# Nanobody mutations against a LytTR family protein

The target was a LytTR family DNA-binding domain-containing protein from Fodinibius.

Target sequence: MENKQQAEKINGQVEQPYLNRILVKNSDKNIFVDVSEIRWIECSGNYLKLHLPEKSYMIRSSLKNLKSKLNPLQFVRIHRSWMVNINEVKEIEPWFSGDSKVILSDGKTLRMSRNYKDNLEKFTLN

Starting nanobody, numbered sequentially along its chain: QVQLVETGGGLVQAGGSLRLSCAASGSISSVDEMGWFRQAPGKEREFVATIKMSSGSTYYADSVKGRFTISRDNGKNMVYLQMHSLKPEDTAIYYCAALEISKKNGVVFTVYWGQGTQVTVSS

The predicted pose of the binder on its target:
């Protein structure tokens, strides 16, 4: 009996429970997007916008569904409407309503809702 | 573009009251939230209170809840912070701030700051 958390072995790759690439399907073409290149992910209706440095892609999914397939030490939900690649976070500072301002490496800012602040505790060493 | 001017700061005895005013001018119809922040000497700036311009909903830092009230004058460009039961720990420069959220990409934030007004609470 195999554990559901054990990744399927595909083409000799090491077993991993998380996606390394996302297949983006649209009316014109299908492309693989490298998860490590995604800076942050935005929810808009029934779609997610995957933000990369110079481009973005849309997929039909929810943040809850995608979060379950991404490494939680790499992607963190910080708002009901977006999650961020923690490797892209440069600075976090106090904000309106007890929220936080999350500043990405390229200067892009995202709001972190106070209800999601606990999601960053796993990166704290004391 | 939004311009903010604070007034109402001053010296007050502990236990006293003070009302701060923030006059907003410019494109205030695009402002999503307004609020107050404060910075004490040697400390980082901290959030005090927020009001959402569309709903009138308010939120307060725990340290001021029950003592401070933020409000907006309907039909005028004024936001107020009524402060009661003031403590020496409330001594700081108080800044009015306005947050404009652009719906382009859902993530462009612009913050406008006032120049600040000093509040000093003597023991």
């Amino acid at each position: 009996m195999e554990n559901k958390q054990q990744a399927e072995k595909i083409n000799g790759q090491v077993e991993q429970p998380y996606l390394n690439r996302i297949l983006v399907k649209n009316s014109d073409k299908n492309i693989f997007v490298d998860v490590s290149e995604i800076r942050w992910i935005e929810c808009s209706g029934n779609y997610l916008k995957l933000h990369l440095p110079e481009k973005s892609y849309m997929i039909r999914s929810s943040l809850k569904n995608l979060k379950s397939k991404l490494n939680p030490l790499q992607f963190v939900r910080i708002h009901r409407s977006w999650m961020v690649n923690i490797n892209e976070v440069k600075e976090i500072e106090p904000w309106f309503s007890g929220d936080s301002k999350v500043i990405l490496s390229d200067g892009k800012t995202l709001r972190m809702s106070r209800n999601y602040k606990d999601n960053l505790e796993k990166f704290t060493l004391n | 573009q939004v311009q903010l001017v604070e007034t109402g700061g001053g010296l007050v005895q502990a236990g006293g009251s003070l009302r701060l005013s923030c006059a907003a001018s410019g494109s205030i119809s695009s402002v999503d939230e307004m609020g107050w922040f404060r910075q004490a000497p040697g400390k980082e700036r901290e959030f005090v209170a927020t009001i959402k311009m569309s709903s009138g909903s308010t939120y307060y830092a725990d340290s001021v809840k029950g003592r401070f009230t933020i409000s907006r004058d309907n039909g005028k460009n004024m936001v107020y912070l009524q402060m009661h039961s003031l403590k020496p720990e409330d001594t700081a420069i108080y800044y009015c701030a306005a947050l404009e959220i652009s719906k382009k990409n859902g993530v462009v934030f612009t913050v406008y700051w006032g120049q600040g007004t000093q509040v000093t609470v003597s023991s």

All structures and binding effects here were computed rather than measured, and experiments might show otherwise.

## The CDR1 and CDR3 loops

The first step, E33Y in the binder's CDR1, was predicted to impair binding. Neither the starting acid nor the aromatic replacement gave a reliably placed complex, so no contacts could explain the difference.

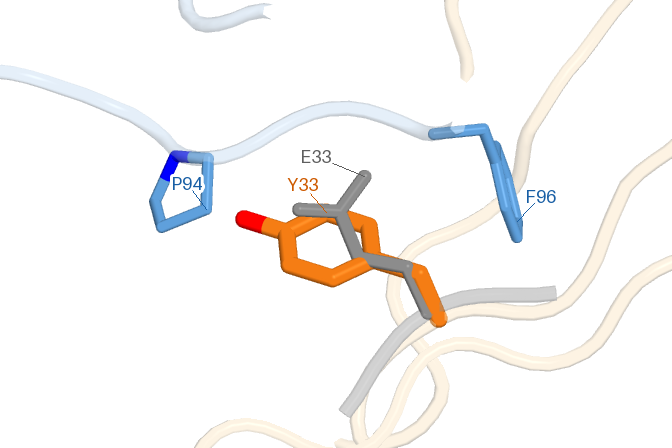
E33Y near target P94 and F96, with the old binder laid onto the new pose; in all close-ups the old side chain is gray, the new one orange and target residues blue. Dashes in these pictures mark polar contacts in a single prediction; the text counts only contacts that most of the models share.

F109L, in CDR3, also gave a poorer predicted binder than the start. An aromatic ring became a smaller aliphatic group, but the binding position remained uncertain, leaving the cause open.

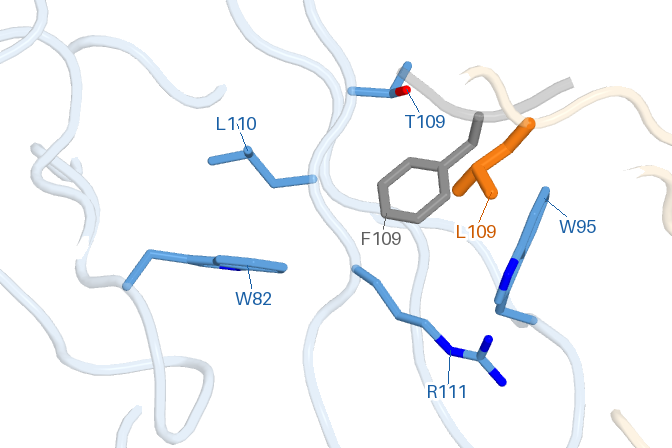
F109L with target W82, W95, T109, L110 and R111.

V107T, also in CDR3, was predicted to be advantageous and became the running best. A credible complex now emerged, with T107 resting against target W40 and W82. Threonine keeps valine's branched shape while exchanging a methyl for a hydroxyl, though the contacts did not reveal why that helped.

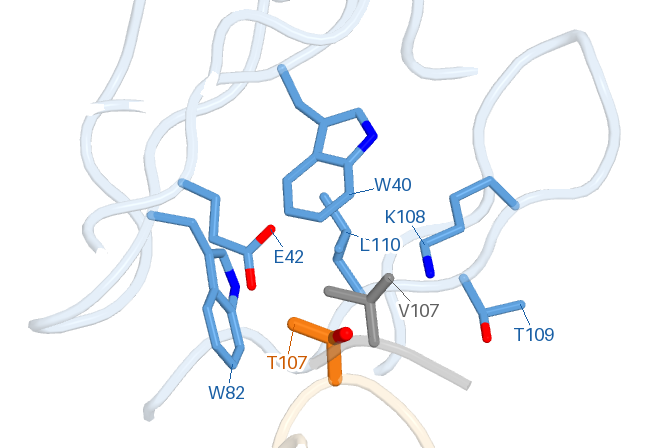
V107T with target W40, E42 and W82.

## CDR1 and CDR2 around target F96 and S97

For E33D, the predicted effect was strongly negative. E33 had lain against target F96, hydrogen-bonded to S97 and formed a salt bridge with R111; with aspartate, the complex could no longer be placed reliably. Aspartate keeps the charge but is one carbon shorter, so lost reach may have mattered in this background.

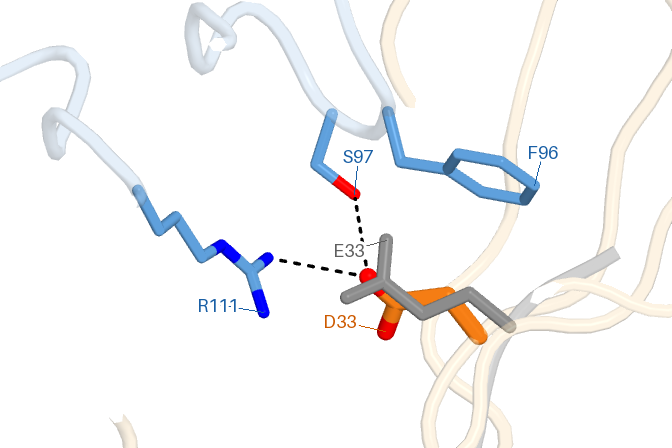
E33D with target F96, S97 and R111.

Pairing E33D with T50S in CDR2 was predicted to improve binding, and both mutations entered the running best. D33 kept the contacts with target F96 and S97, without the salt bridge. S50, like the threonine before it, touched F96 and hydrogen-bonded to the S97 backbone. Elsewhere, binder F47 gained contact with target W95, binder K52 bonded to S97, and binder I101 settled against R111.

The salt bridge was therefore dispensable in this setting. Removing threonine's methyl may have let the surfaces fit differently and accommodate aspartate, but T50S was never tried alone, so the gain belonged to the pair.

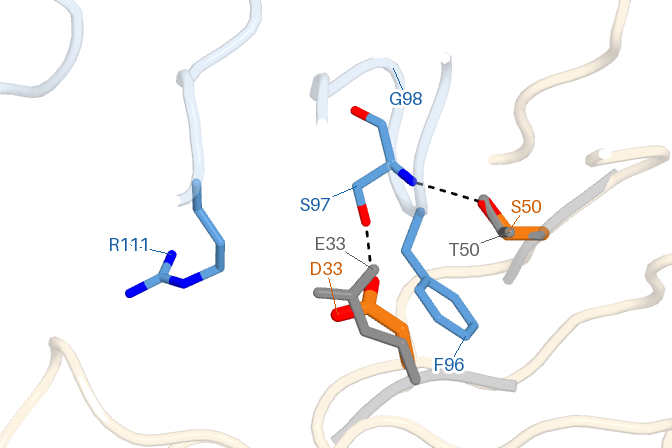
E33D and T50S with target F96, S97, G98 and R111.

## CDR2 beside target G98 and R114

Y59D was expected to be a much weaker binder than the running best. The tyrosine, in CDR2, had spread across target S97, G98 and R114, whereas the variant had no dependable binding position. A short acid could in principle pair with R114, but offers little surface to replace the ring.

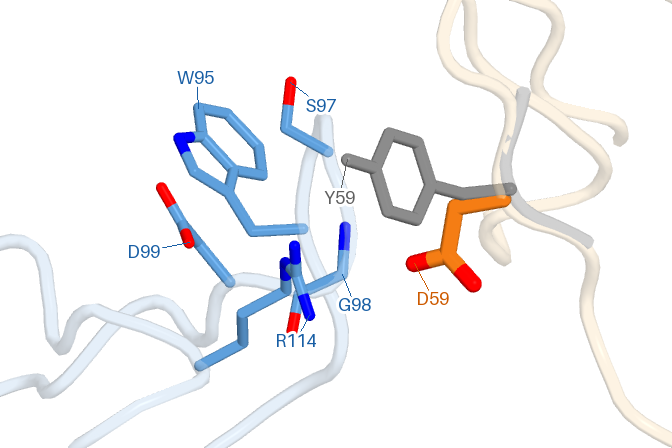
Y59D laid onto the earlier pose, with target S97, G98, D99 and R114.

The opposite charge, Y59R, was predicted to be severely damaging too. Again no convincing complex formed. Arginine is long but flexible, and probably could not reproduce the ring's fit; it would also bring positive charge near target R114.

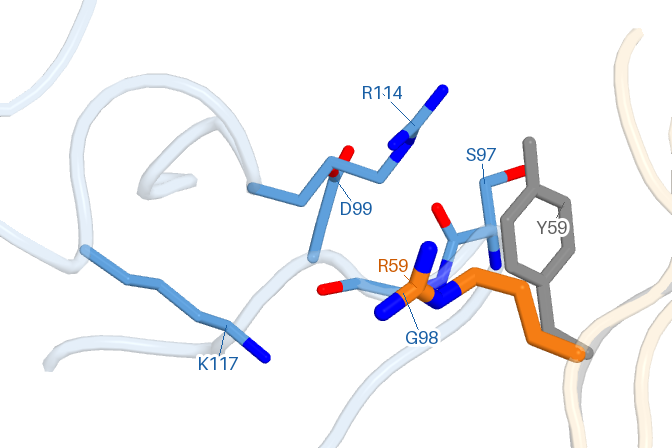
Y59R laid onto the earlier pose, with target S97, G98, R114 and K117.

Neutral Y59Q was a far poorer predicted binder as well. Its placement was equally uncertain. Since an acid, a base and an amide all fared badly, the likeliest shared cause was loss of tyrosine's broad, flat surface. Y59 stayed.

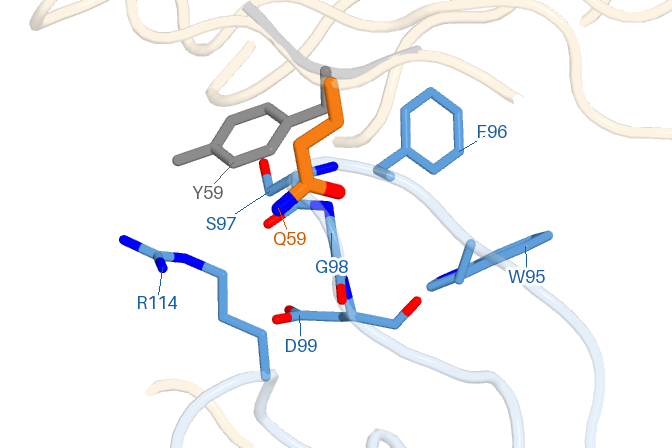
Y59Q laid onto the earlier pose, with target S97, G98, D99 and R114.

## CDR3 and CDR2 along target W95, F96 and R111

L99I, in CDR3, was predicted to impair binding greatly. Leucine had sat against target F96, and its isomer left the complex unresolved. Isoleucine is similarly hydrophobic but branches closer to the backbone, which suggests that shape mattered here.

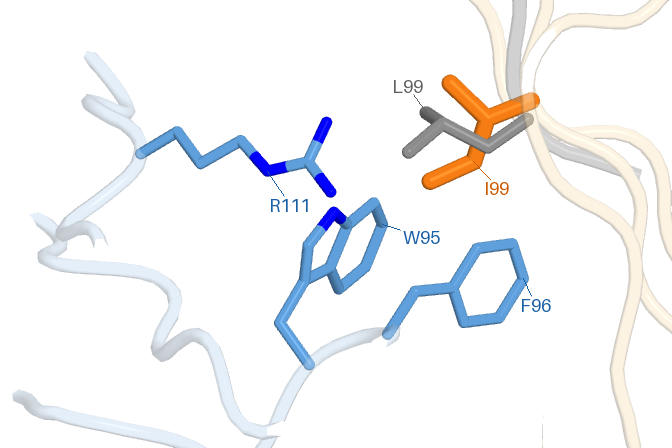
L99I with target W95, F96 and R111.

Tried again on the current running best, F109L had a negative predicted effect. This time the contacts were informative: binder F109 had leaned on target T109 and R111, while leucine made no persistent contact. Binder I101 also lost R111, and binder T107 lost W40 and E42. The ring appeared to support the surrounding loop as well as covering its own patch.

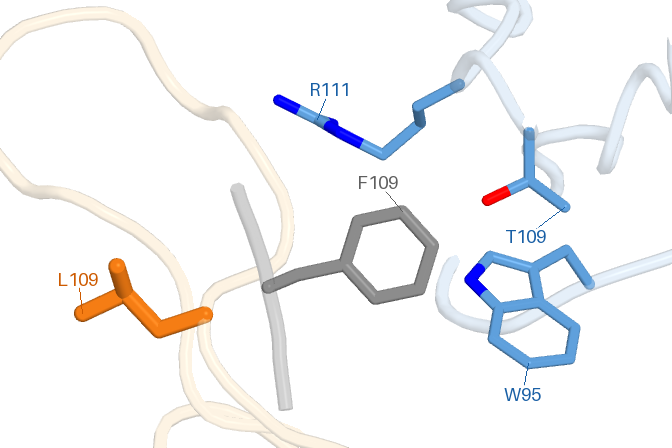
F109L with target W95, T109 and R111.

Back in CDR2, S50A was predicted to be highly damaging. Serine had touched target F96 and bonded to the S97 backbone; with alanine, no reliable arrangement remained. The mutation removes only the hydroxyl, pointing to that hydrogen bond as an important anchor.

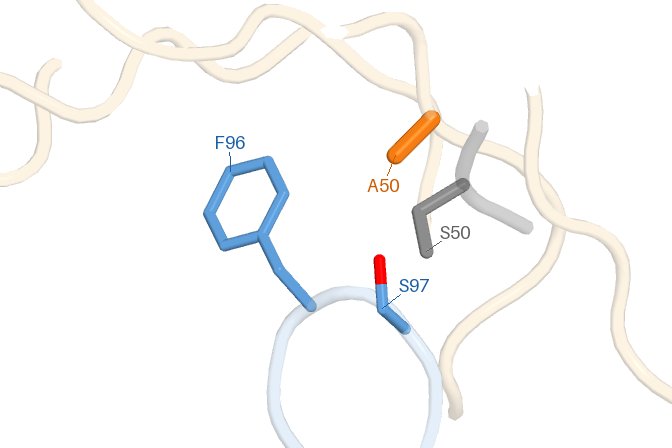
S50A with target F96 and S97.

V111T, in CDR3, was expected to be a far weaker binder. Binder V111 had nestled against target W95, and the threonine variant could not be positioned with confidence. With shape nearly unchanged, the probable cost was placing a polar hydroxyl against a largely nonpolar ring.

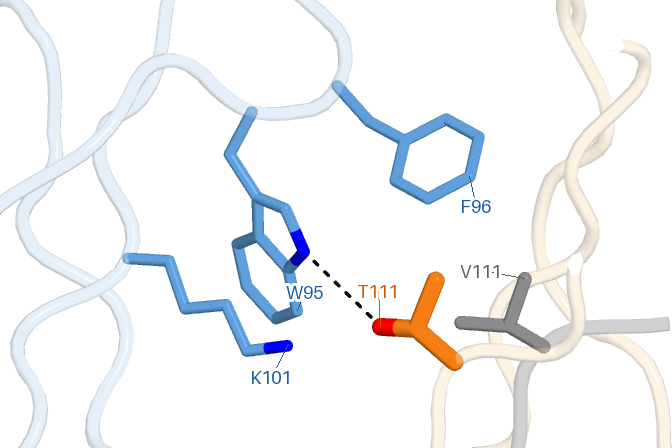
V111T with target W95, F96 and K101.

The predicted effect of S50I was also strongly negative. The complex lost its defined arrangement. Isoleucine might seem a good neighbor for target F96, but it cannot make serine's hydrogen bond to S97, and its bulk may have crowded the site.

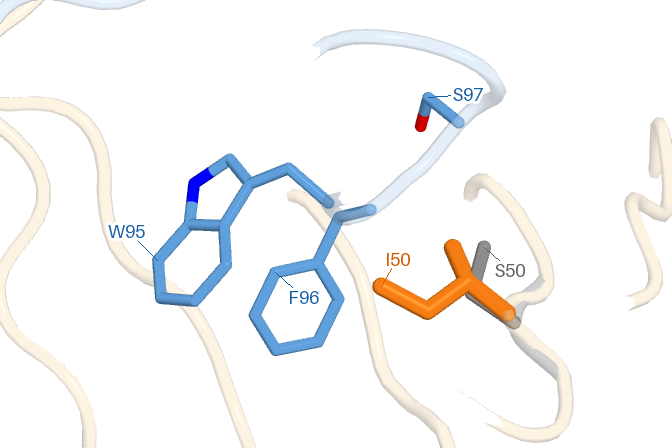
S50I laid onto the earlier pose, with target W95, F96 and S97.

## CDR3 near target W82, and positions in CDR1 and CDR2

G106A, in CDR3, gave a better predicted binder and was carried into the running best. The backbone hydrogen bond from this position to target R111 persisted, and the new methyl added contact with target W82. That extra nonpolar surface plausibly helped, and alanine may also have restrained a flexible loop.

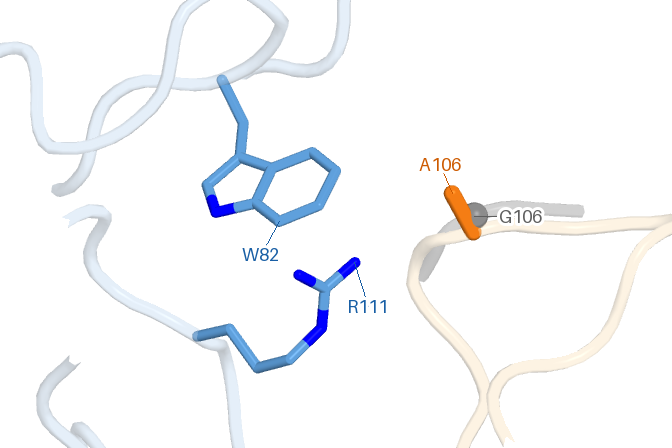
G106A with target W82 and R111.

S50E was predicted to impair binding severely. Serine's contacts with target F96 and S97 gave way to an uncertain complex. Glutamate is polar, but it is longer and charged and cannot normally donate a hydrogen bond, making it an unlikely substitute for a small hydroxyl.

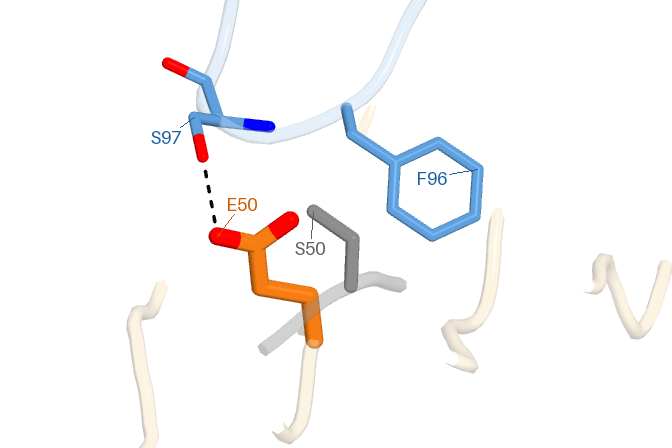
S50E with target F96 and S97.

S50P likewise produced a much poorer predicted binder. No trustworthy binding position was found. Proline lacks the hydroxyl and could distort the binder's strand. Every replacement of S50 had removed that hydroxyl, whereas the original threonine possessed one and made the same bond to the target's S97 backbone.

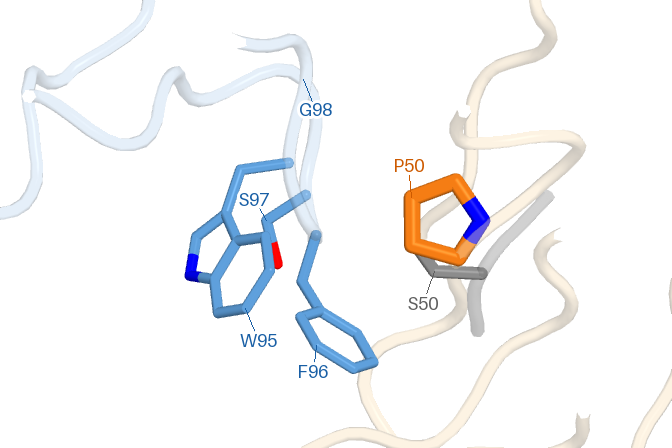
S50P laid onto the earlier pose, with target W95, F96, S97 and G98.

T107V, restoring the original CDR3 residue, was predicted to improve binding and became the running best. Valine kept the contacts with target W40 and W82 but dropped threonine's contact with E42, and binder F109 ceased touching target W95.

A nonpolar side chain suits a pair of tryptophans, yet the opposite mutation had been favored earlier. The preference presumably depended on the intervening changes at binder positions 33, 50 and 106; the contacts alone did not explain the reversal.

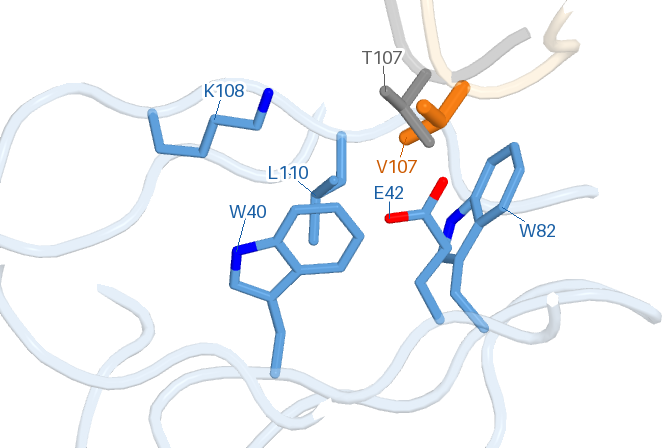
T107V with target W40, E42 and W82.

D33E in CDR1, combined with I101L in CDR3, was predicted to be very damaging. E33 kept the contact with target F96 and the hydrogen bond to S97, added packing and a backbone bond at S97, and did not recover its salt bridge. L101 touched target R111 as isoleucine had, and binder F109 regained W95. However, binder K52 lost its bond to S97 and binder Y59 lost G98.

Disturbance of CDR2 may have outweighed the added contacts, though neither mutation could be blamed individually. Both were discarded.

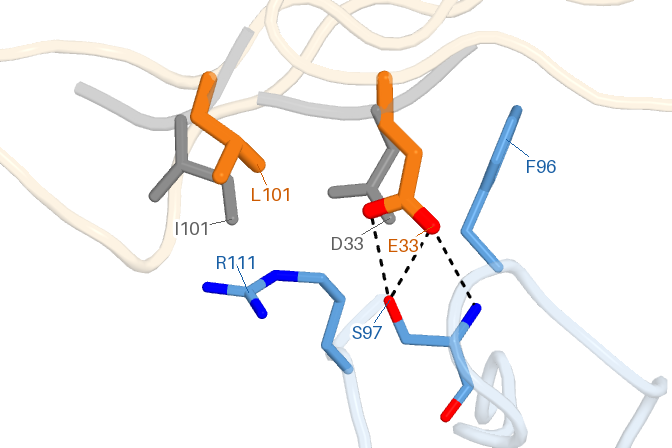
D33E and I101L with target F96, S97 and R111.

## The whole interface

The best design overall was the one obtained with T107V, which differed from the start by E33D, T50S and G106A. It was expected to be a much stronger binder than the start, and its interface was modelled with confidence.

Final nanobody: QVQLVETGGGLVQAGGSLRLSCAASGSISSVDDMGWFRQAPGKEREFVASIKMSSGSTYYADSVKGRFTISRDNGKNMVYLQMHSLKPEDTAIYYCAALEISKKNAVVFTVYWGQGTQVTVSS

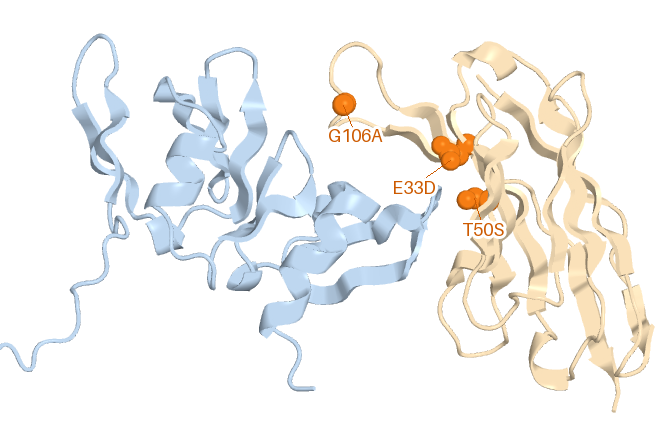
The final complex, with the target pale blue, the binder pale orange and side chains differing from the start shown as orange spheres.

The predictions favored a close, largely hydrophobic fit around target P94, W95 and F96, supplied by binder F37, F47, A97, L99 and V111. Leucine was preferred at binder position 99 and a nonpolar side chain at 111. Target S97 called for polar partners: a small hydroxyl-bearing residue at binder position 50, with D33 and K52 alongside. Aspartate at 33 was favored only together with S50.

Aromatic rings were preferred at binder position 59, over target S97, G98 and R114, and at binder position 109, against target T109 and R111. Binder I101 also lay against R111, while the small nonpolar A106 and V107 covered the W40 and W82 patch in the final background. Framework E44 remained near the like-charged target E91 and E93, a possible liability that was never tested.

The predictions argued against removing the hydroxyl at binder position 50, giving up the rings at 59 or 109, or assuming that conservative swaps such as L99I and V111T would be tolerated.